# A nanobody against an Aeromonas transcriptional regulator, swap by swap

The target is a transcriptional regulator from Aeromonas, or possibly one domain of it: MQDVIDELNEMVRQAGSQAVASDLICQETGYSMPQSTISRLCRGEGKAGLICLTAYALRHALARRAVDDEVPPPDFP

The starting nanobody, numbered sequentially along the chain: QVQLQESGGGLVQAGGSLRLSCAVSGSLEGILFTDWYRQAPGKQRELVASLSNGGSTLYADSVKGRFTITRDNAKNTVYLQMNSLKPEDTAVYYCHAIRVPGGDFSDFDEYWGQGTQVTVSS

Co-folded model of the target and the binder:
């Protein structure tokens, strides 16, 4: 379990903040995950299943952001 | 109340291709993720590919570039296209779904299919 908590903290750092992580999860899933909940989960405070689900959702959101931030090659005219 | 029914497993030669199907039925509202896991004998079950309801995909490093997860919304079916198969891909492959009824992450449910055997011969 500590491995997943550590991964969640790293992904929140990659997102930029707990607030940004909250926004990214909402964009990815359509469901709200409040910043205060993310804060508790990052401290290991919460059910193991919710910590895992939150990490899973954020991993998806960060993967999407990385693709969206790439500069695509110019279209062939 | 989600049912997952896998099909498409079998025996294939190394370098070959196989497409797994996971038919999803029941209460489809609130499904956030539909995934493929696999488990080889004596090993822990591992994530192979994940597809979010928003269309984002994740892959295990060992299958990137060879496997593709897709969804056909008209058929409520998720596919795993497996190309360039290797003997180390031999495993039971499981369909998995996470559903969040009512929009509350704390009340999520997990669903598993019964698994389909994929065997890759050298």
């Amino acid at each position: 379990m500590q491995d997943v908590i550590d991964e969640l903290n790293e992904m929140v750092r990659q997102a930029g903040s707990q607030a940004v992580a909250s926004d990214l999860i909402c964009q990815e899933t359509g469901y709200s995950m409040p910043q205060s909940t993310i804060s508790r989960l990052c401290r290991g405070e919460g059910k193991a299943g919710l910590i895992c689900l939150t990490a899973y959702a954020l991993r998806h959101a960060l993967a999407r952001r990385a693709v969206d931030d790439e500069v695509p090659p110019p279209d062939f005219p | 109340q989600v049912q997952l029914q896998e099909s498409g497993g079998g025996l294939v030669q190394a370098g070959g291709s196989l497409r797994l199907s996971c038919a999803v039925s029941g209460s489809l509202e609130g499904i956030l993720f539909t995934d493929w896991y696999r488990q080889a004998p004596g090993k822990q079950r591992e994530l192979v590919a994940s597809l979010s309801n928003g269309g984002s995909t994740l892959y295990a490093d060992s299958v990137k570039g060879r496997f593709t997860i897709t969804r056909d919304n008209a058929k409520n079916t998720v596919y795993l296209q497996m190309n360039s198969l290797k003997p180390e891909d031999t495993a039971v492959y499981y369909c998995h779904a996470i559903r969040v009824p009512g929009g509350d992450f704390s009340d999520f449910d997990e669903y598993w299919g019964q698994g389909t055997q994929v065997t890759v011969s050298s």

Nothing here is measured; every structure and every effect on binding comes from computational prediction.

## 1. D35→S + F105→Y

Bearing D35→S + F105→Y, the binder is predicted to bind less strongly than the starting design, which remains the current lead. In CDR1, S35 keeps the hydrogen bond to target Y56 but no longer packs against it. In CDR3, Y105 picks up target L50 while giving up target I25, T29 and S32. Either loss of packing could be responsible.

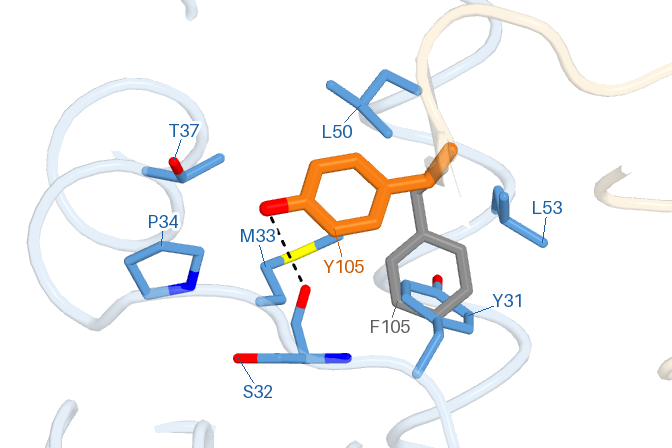
F105→Y, with the old side chain gray, the new one orange, and target residues including Y31, M33, L50 and L53 blue. These views use one predicted model apiece and draw its polar contacts as dashes; a bond that most other predictions lack is treated as absent in the text.

## 2. S52→D

Mutant S52→D is predicted to be affinity-lowering. Binder S52, in CDR2, hydrogen-bonds to target E28 and rests against target H60. Aspartate loses that bond and sets one negative charge beside another, so repulsion is a likely cause.

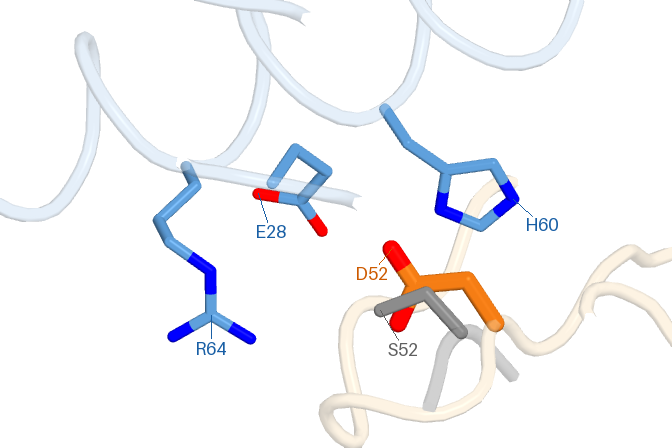
S52→D beside target E28, H60 and R64.

## 3. S106→E

Modelled against the target, S106→E gives a gain in affinity and becomes the current lead. In CDR3, S106 only grazes target L50. The longer glutamate packs against that leucine and forms a salt bridge with target R40. This charge pairing probably explains the gain, which comes even though binder F105 slips off target I25.

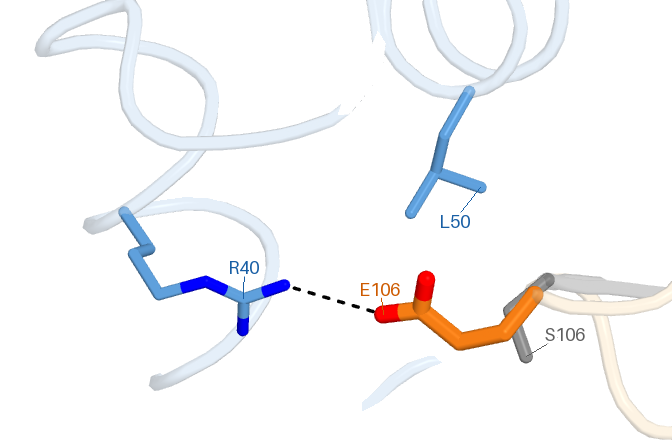
S106→E with target R40 and L50.

## 4. G54→L

For G54→L, we'd expect weaker binding than the current lead's. The backbone of G54, in CDR2, hydrogen-bonds to target R64 and to the backbone of target E28. Leucine leans on E28 but makes neither bond, suggesting that a bulky hydrophobic contact is poor compensation for losing both.

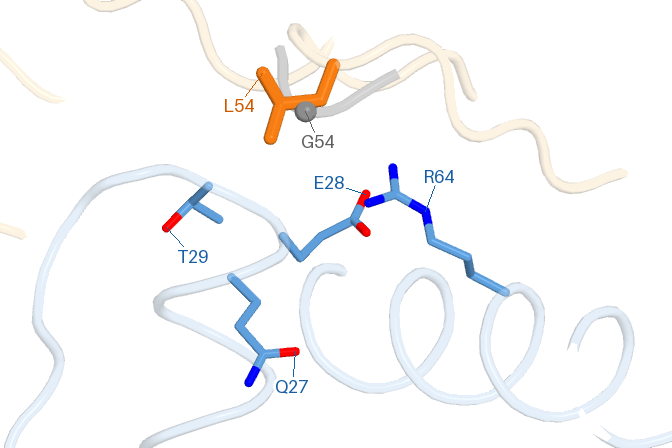
G54→L near target Q27, E28, T29 and R64.

## 5. D35→Y + S56→N

The predicted effect of D35→Y + S56→N on binding is strongly unfavorable. Binder Y35 still touches target Y56 but loses the hydrogen bond, and binder I98 comes off the same residue. In CDR2, N56 keeps the backbone-involving bonds to target H60 but lacks serine's packing and its bond to the histidine side chain. Two neighboring sites are disturbed at once, so we cannot apportion the damage.

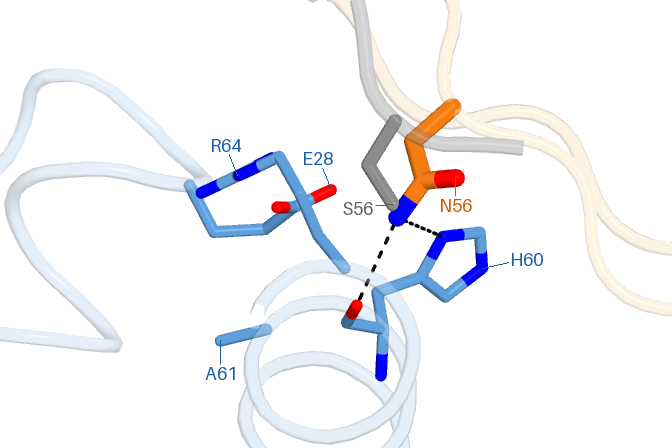
S56→N among target E28, H60, A61 and R64.

## 6. F105→W + D107→N

With F105→W + D107→N, the binder is predicted to bind more strongly, and both swaps join the current lead. W105 retains target Y31, M33 and L53, extends to target I25 and T29, and hydrogen-bonds to the backbone of target S32. Tryptophan offers a broader ring system than phenylalanine, plus an NH donor. Binder position 107 makes no lasting contact before or after, so W105 is the likelier contributor, though this mutant does not isolate it.

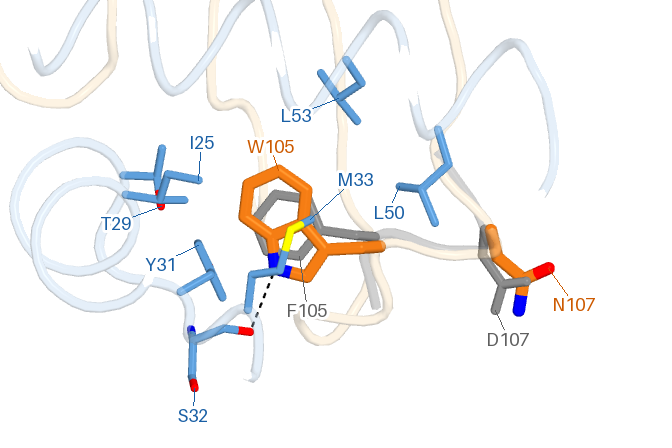
F105→W + D107→N with target residues including I25, T29, Y31, S32 and M33.

## 7. S52→T

Mutant S52→T comes out of the prediction as affinity-lowering. Threonine preserves serine's hydrogen bond to target E28 and its packing against target E28 and H60, so its own contacts don't explain the result. Nearby, the backbone of binder S56 loses a bond to H60, hinting that the extra methyl group nudges the loop.

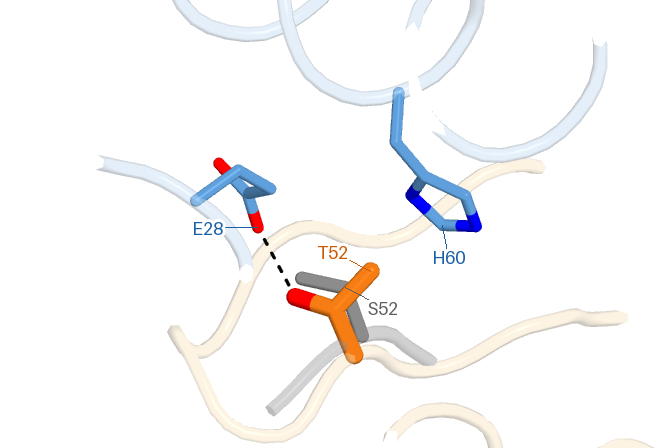
S52→T next to target E28 and H60.

## 8. L32→W + S52→R + I98→K

Modelled against the target, L32→W + S52→R + I98→K shows a large loss in affinity. Beforehand, binder L32 lies against target T29 and Y31, binder S52 bonds to target E28, and binder I98 covers target L53 and Y56. The mutant cannot be placed reliably, so there are no new contacts to interpret. Crowding by the larger side chains is plausible, as is the cost of putting a charged lysine on a hydrophobic patch.

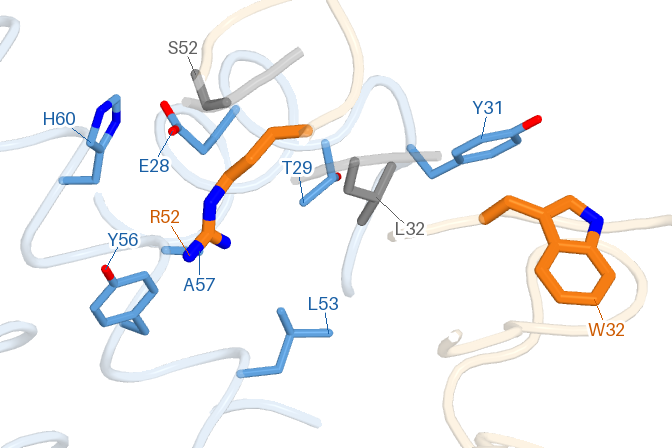
S52→R + L32→W with target residues including E28, T29, Y31 and H60.

## 9. S56→Y + G103→L + E106→Y

For S56→Y + G103→L + E106→Y, we'd expect far weaker binding than the current lead's. The tyrosine at binder position 56 meets target R64 but abandons serine's hydrogen bonds to target E28 and H60, and binder G54 loses its backbone bonds too. In CDR3, L103 gains packing against target Y31, while Y106 forfeits the salt bridge to target R40. The added bulk apparently cannot replace so much polar pairing.

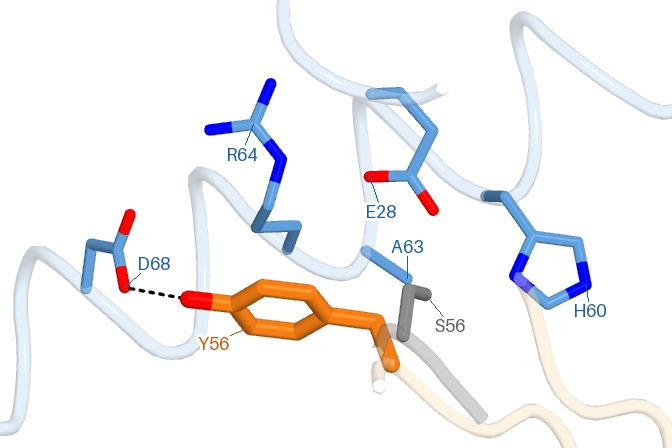
S56→Y near target residues including E28, H60 and R64.

## 10. G54→T + V100→A

The computed effect of G54→T + V100→A on binding is roughly neutral, and the current lead stands. Unlike leucine, T54 keeps the backbone bond to target R64, and its hydroxyl bonds to that arginine and to the backbone of target E28. In CDR3, V100 only brushes target L53, so alanine has little to lose. Losses elsewhere, including backbone bonds from binder S56, may offset the new contacts.

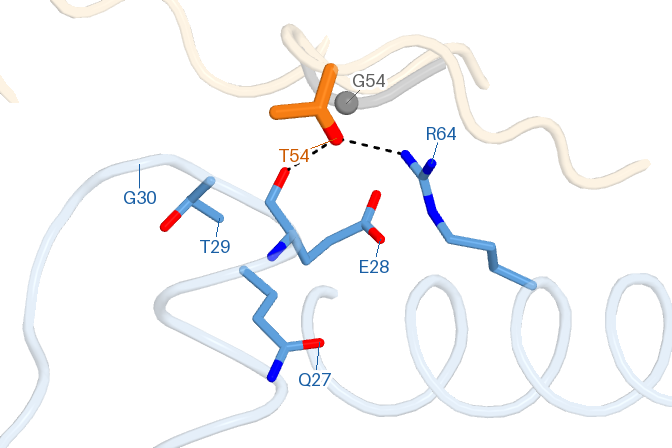
G54→T beside target residues including E28, T29 and R64.

## 11. G30→V + L58→Y

Carrying G30→V + L58→Y, the binder is predicted to bind much less strongly. In CDR1, V30 makes fuller contact with target Y31 than glycine does. In CDR2, L58 sits against target R59 and H60, whereas Y58 keeps only R59, and binder G54 and S56 lose backbone bonds to target E28. Tyrosine may displace CDR2, or valine may strain a loop that needs glycine's flexibility.

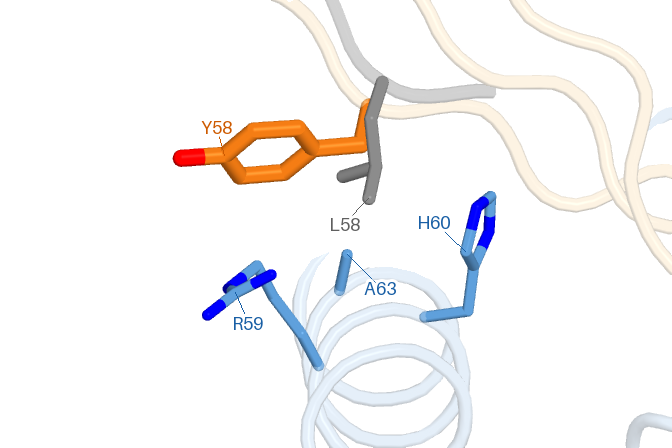
L58→Y with target R59, H60 and A63.

## 12. T57→Q

Mutant T57→Q is predicted to be affinity-preserving and is not carried forward. Both side chains at this CDR2 position only skim target H60, which probably explains why the choice matters so little.

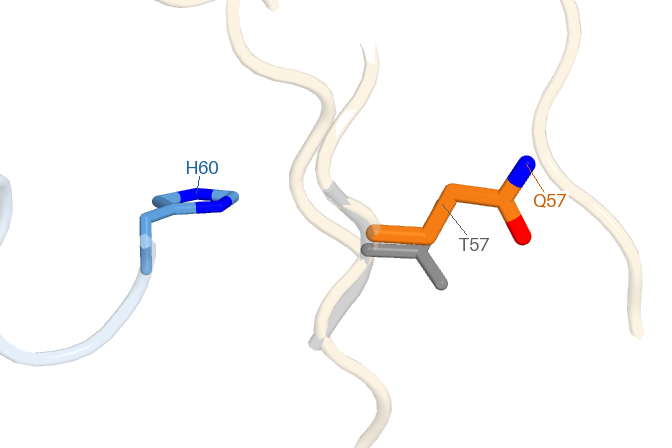
T57→Q near target H60.

## 13. L32→I + N53→R

Modelled against the target, L32→I + N53→R yields a gain in affinity and takes over as the current lead. In CDR1, I32 keeps target T29 and Y31 and also reaches target L53. In CDR2, R53 retains asparagine's bond to the backbone of target T29, packs against T29 and Y31, and hydrogen-bonds to the tyrosine. Both swaps fill out the same patch, and either could account for the gain.

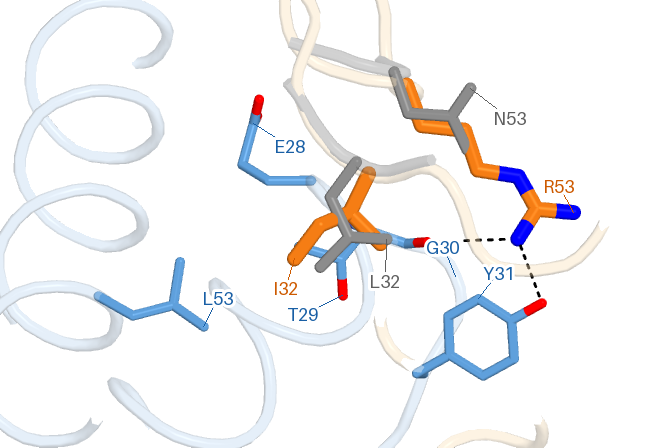
L32→I + N53→R with target residues including T29, Y31 and L53.

## 14. G54→A

For G54→A, we'd expect binding on par with that of the current lead, which stays in place. Alanine keeps the backbone bond to target E28 and adds packing there, but loses the bond to target R64. Meanwhile, binder S56 trades some contacts with target H60 for a bond to E28. The exchanges seem to cancel.

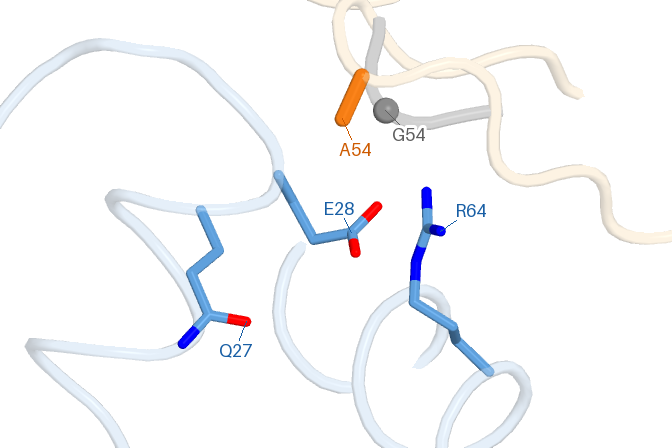
G54→A beside target Q27, E28 and R64.

## 15. E29→S

The predicted effect of E29→S on binding is essentially nil, so the current lead keeps its glutamate. Binder E29, in CDR1, hydrogen-bonds to target Y31, which the shorter serine scarcely reaches. That bond appears to be worth little, perhaps because water can replace it.

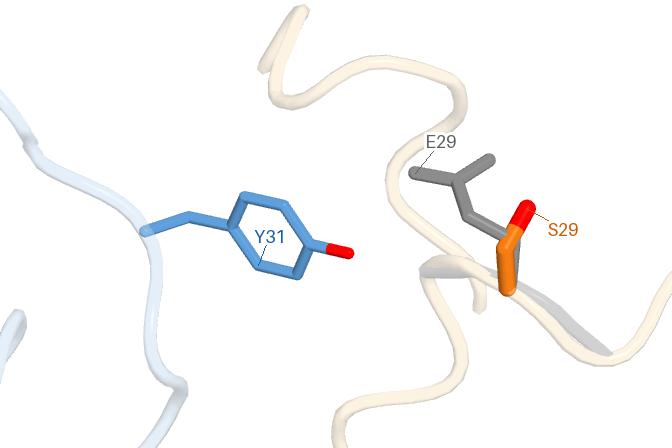
E29→S with target Y31.

## 16. T34→M + S50→G + G54→A

Bearing T34→M + S50→G + G54→A, the binder is predicted to bind more strongly, and all three swaps are kept. Neither T34 nor M34, in CDR1, makes steady contact with the target. In CDR2, G50 gives up serine's hydrogen bonds to target Y56 and H60, while A54 again exchanges the bond to target R64 for packing against target E28. Elsewhere, binder F33 gains target T29, and binder S52 and S56 gain contacts with E28.

The direct contacts don't readily explain the gain. Because G54→A alone is about neutral, the other swaps or the combination presumably matter, perhaps by changing how the loops settle.

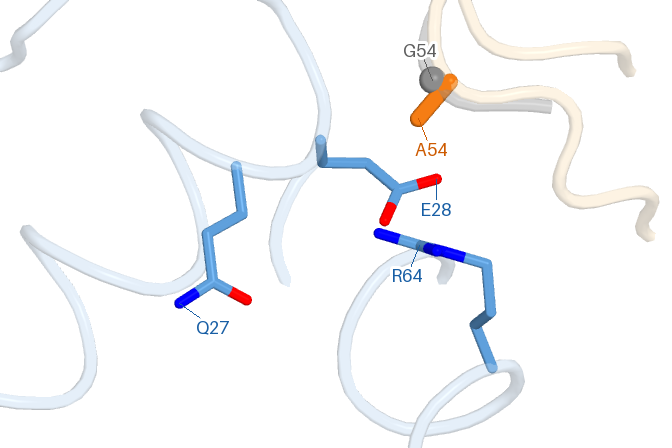
G54→A in this mutant, with target Q27, E28 and R64.

## The final design

Mutant 16 is the best overall, with far stronger predicted binding than the start and a confidently modelled interface. It carries L32→I + T34→M + S50→G + N53→R + G54→A + F105→W + S106→E + D107→N.

Its sequence: QVQLQESGGGLVQAGGSLRLSCAVSGSLEGIIFMDWYRQAPGKQRELVAGLSRAGSTLYADSVKGRFTITRDNAKNTVYLQMNSLKPEDTAVYYCHAIRVPGGDWENFDEYWGQGTQVTVSS

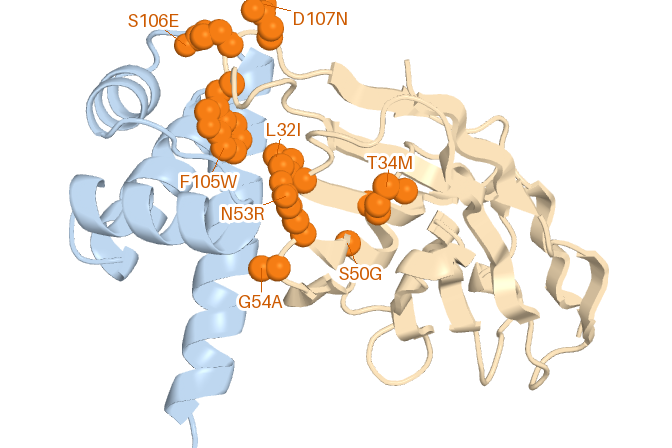
The final complex, with the target pale blue, the binder pale orange, and side chains that differ from the start as orange spheres.

## What this target wants from a binder

The predictions favor hydrophobic coverage around target L53, supplied by binder I32, F33, I98, W105 and F108. Position 105 seems to suit a broad aromatic, with tryptophan appearing in an improved mutant and tyrosine in a poorer one. Beside this patch, they favor glutamate at binder position 106 to pair with target R40, the only gain traced to a single swap. Binder R53, introduced together with I32, adds a bond to target Y31.

Around target E28, Y56 and H60, the predictions favor compact side chains: binder D35, S52 and S56 for hydrogen bonds, and binder L58 for packing. Binder position 54 accepts glycine, alanine and apparently threonine, while positions 29 and 57 tolerate the swaps tried.

They disfavor aspartate or even threonine at binder position 52, and leucine at 54. Tyrosine at 35, 56, 58 or 106 and lysine at 98 also look risky, although each appears only alongside other swaps.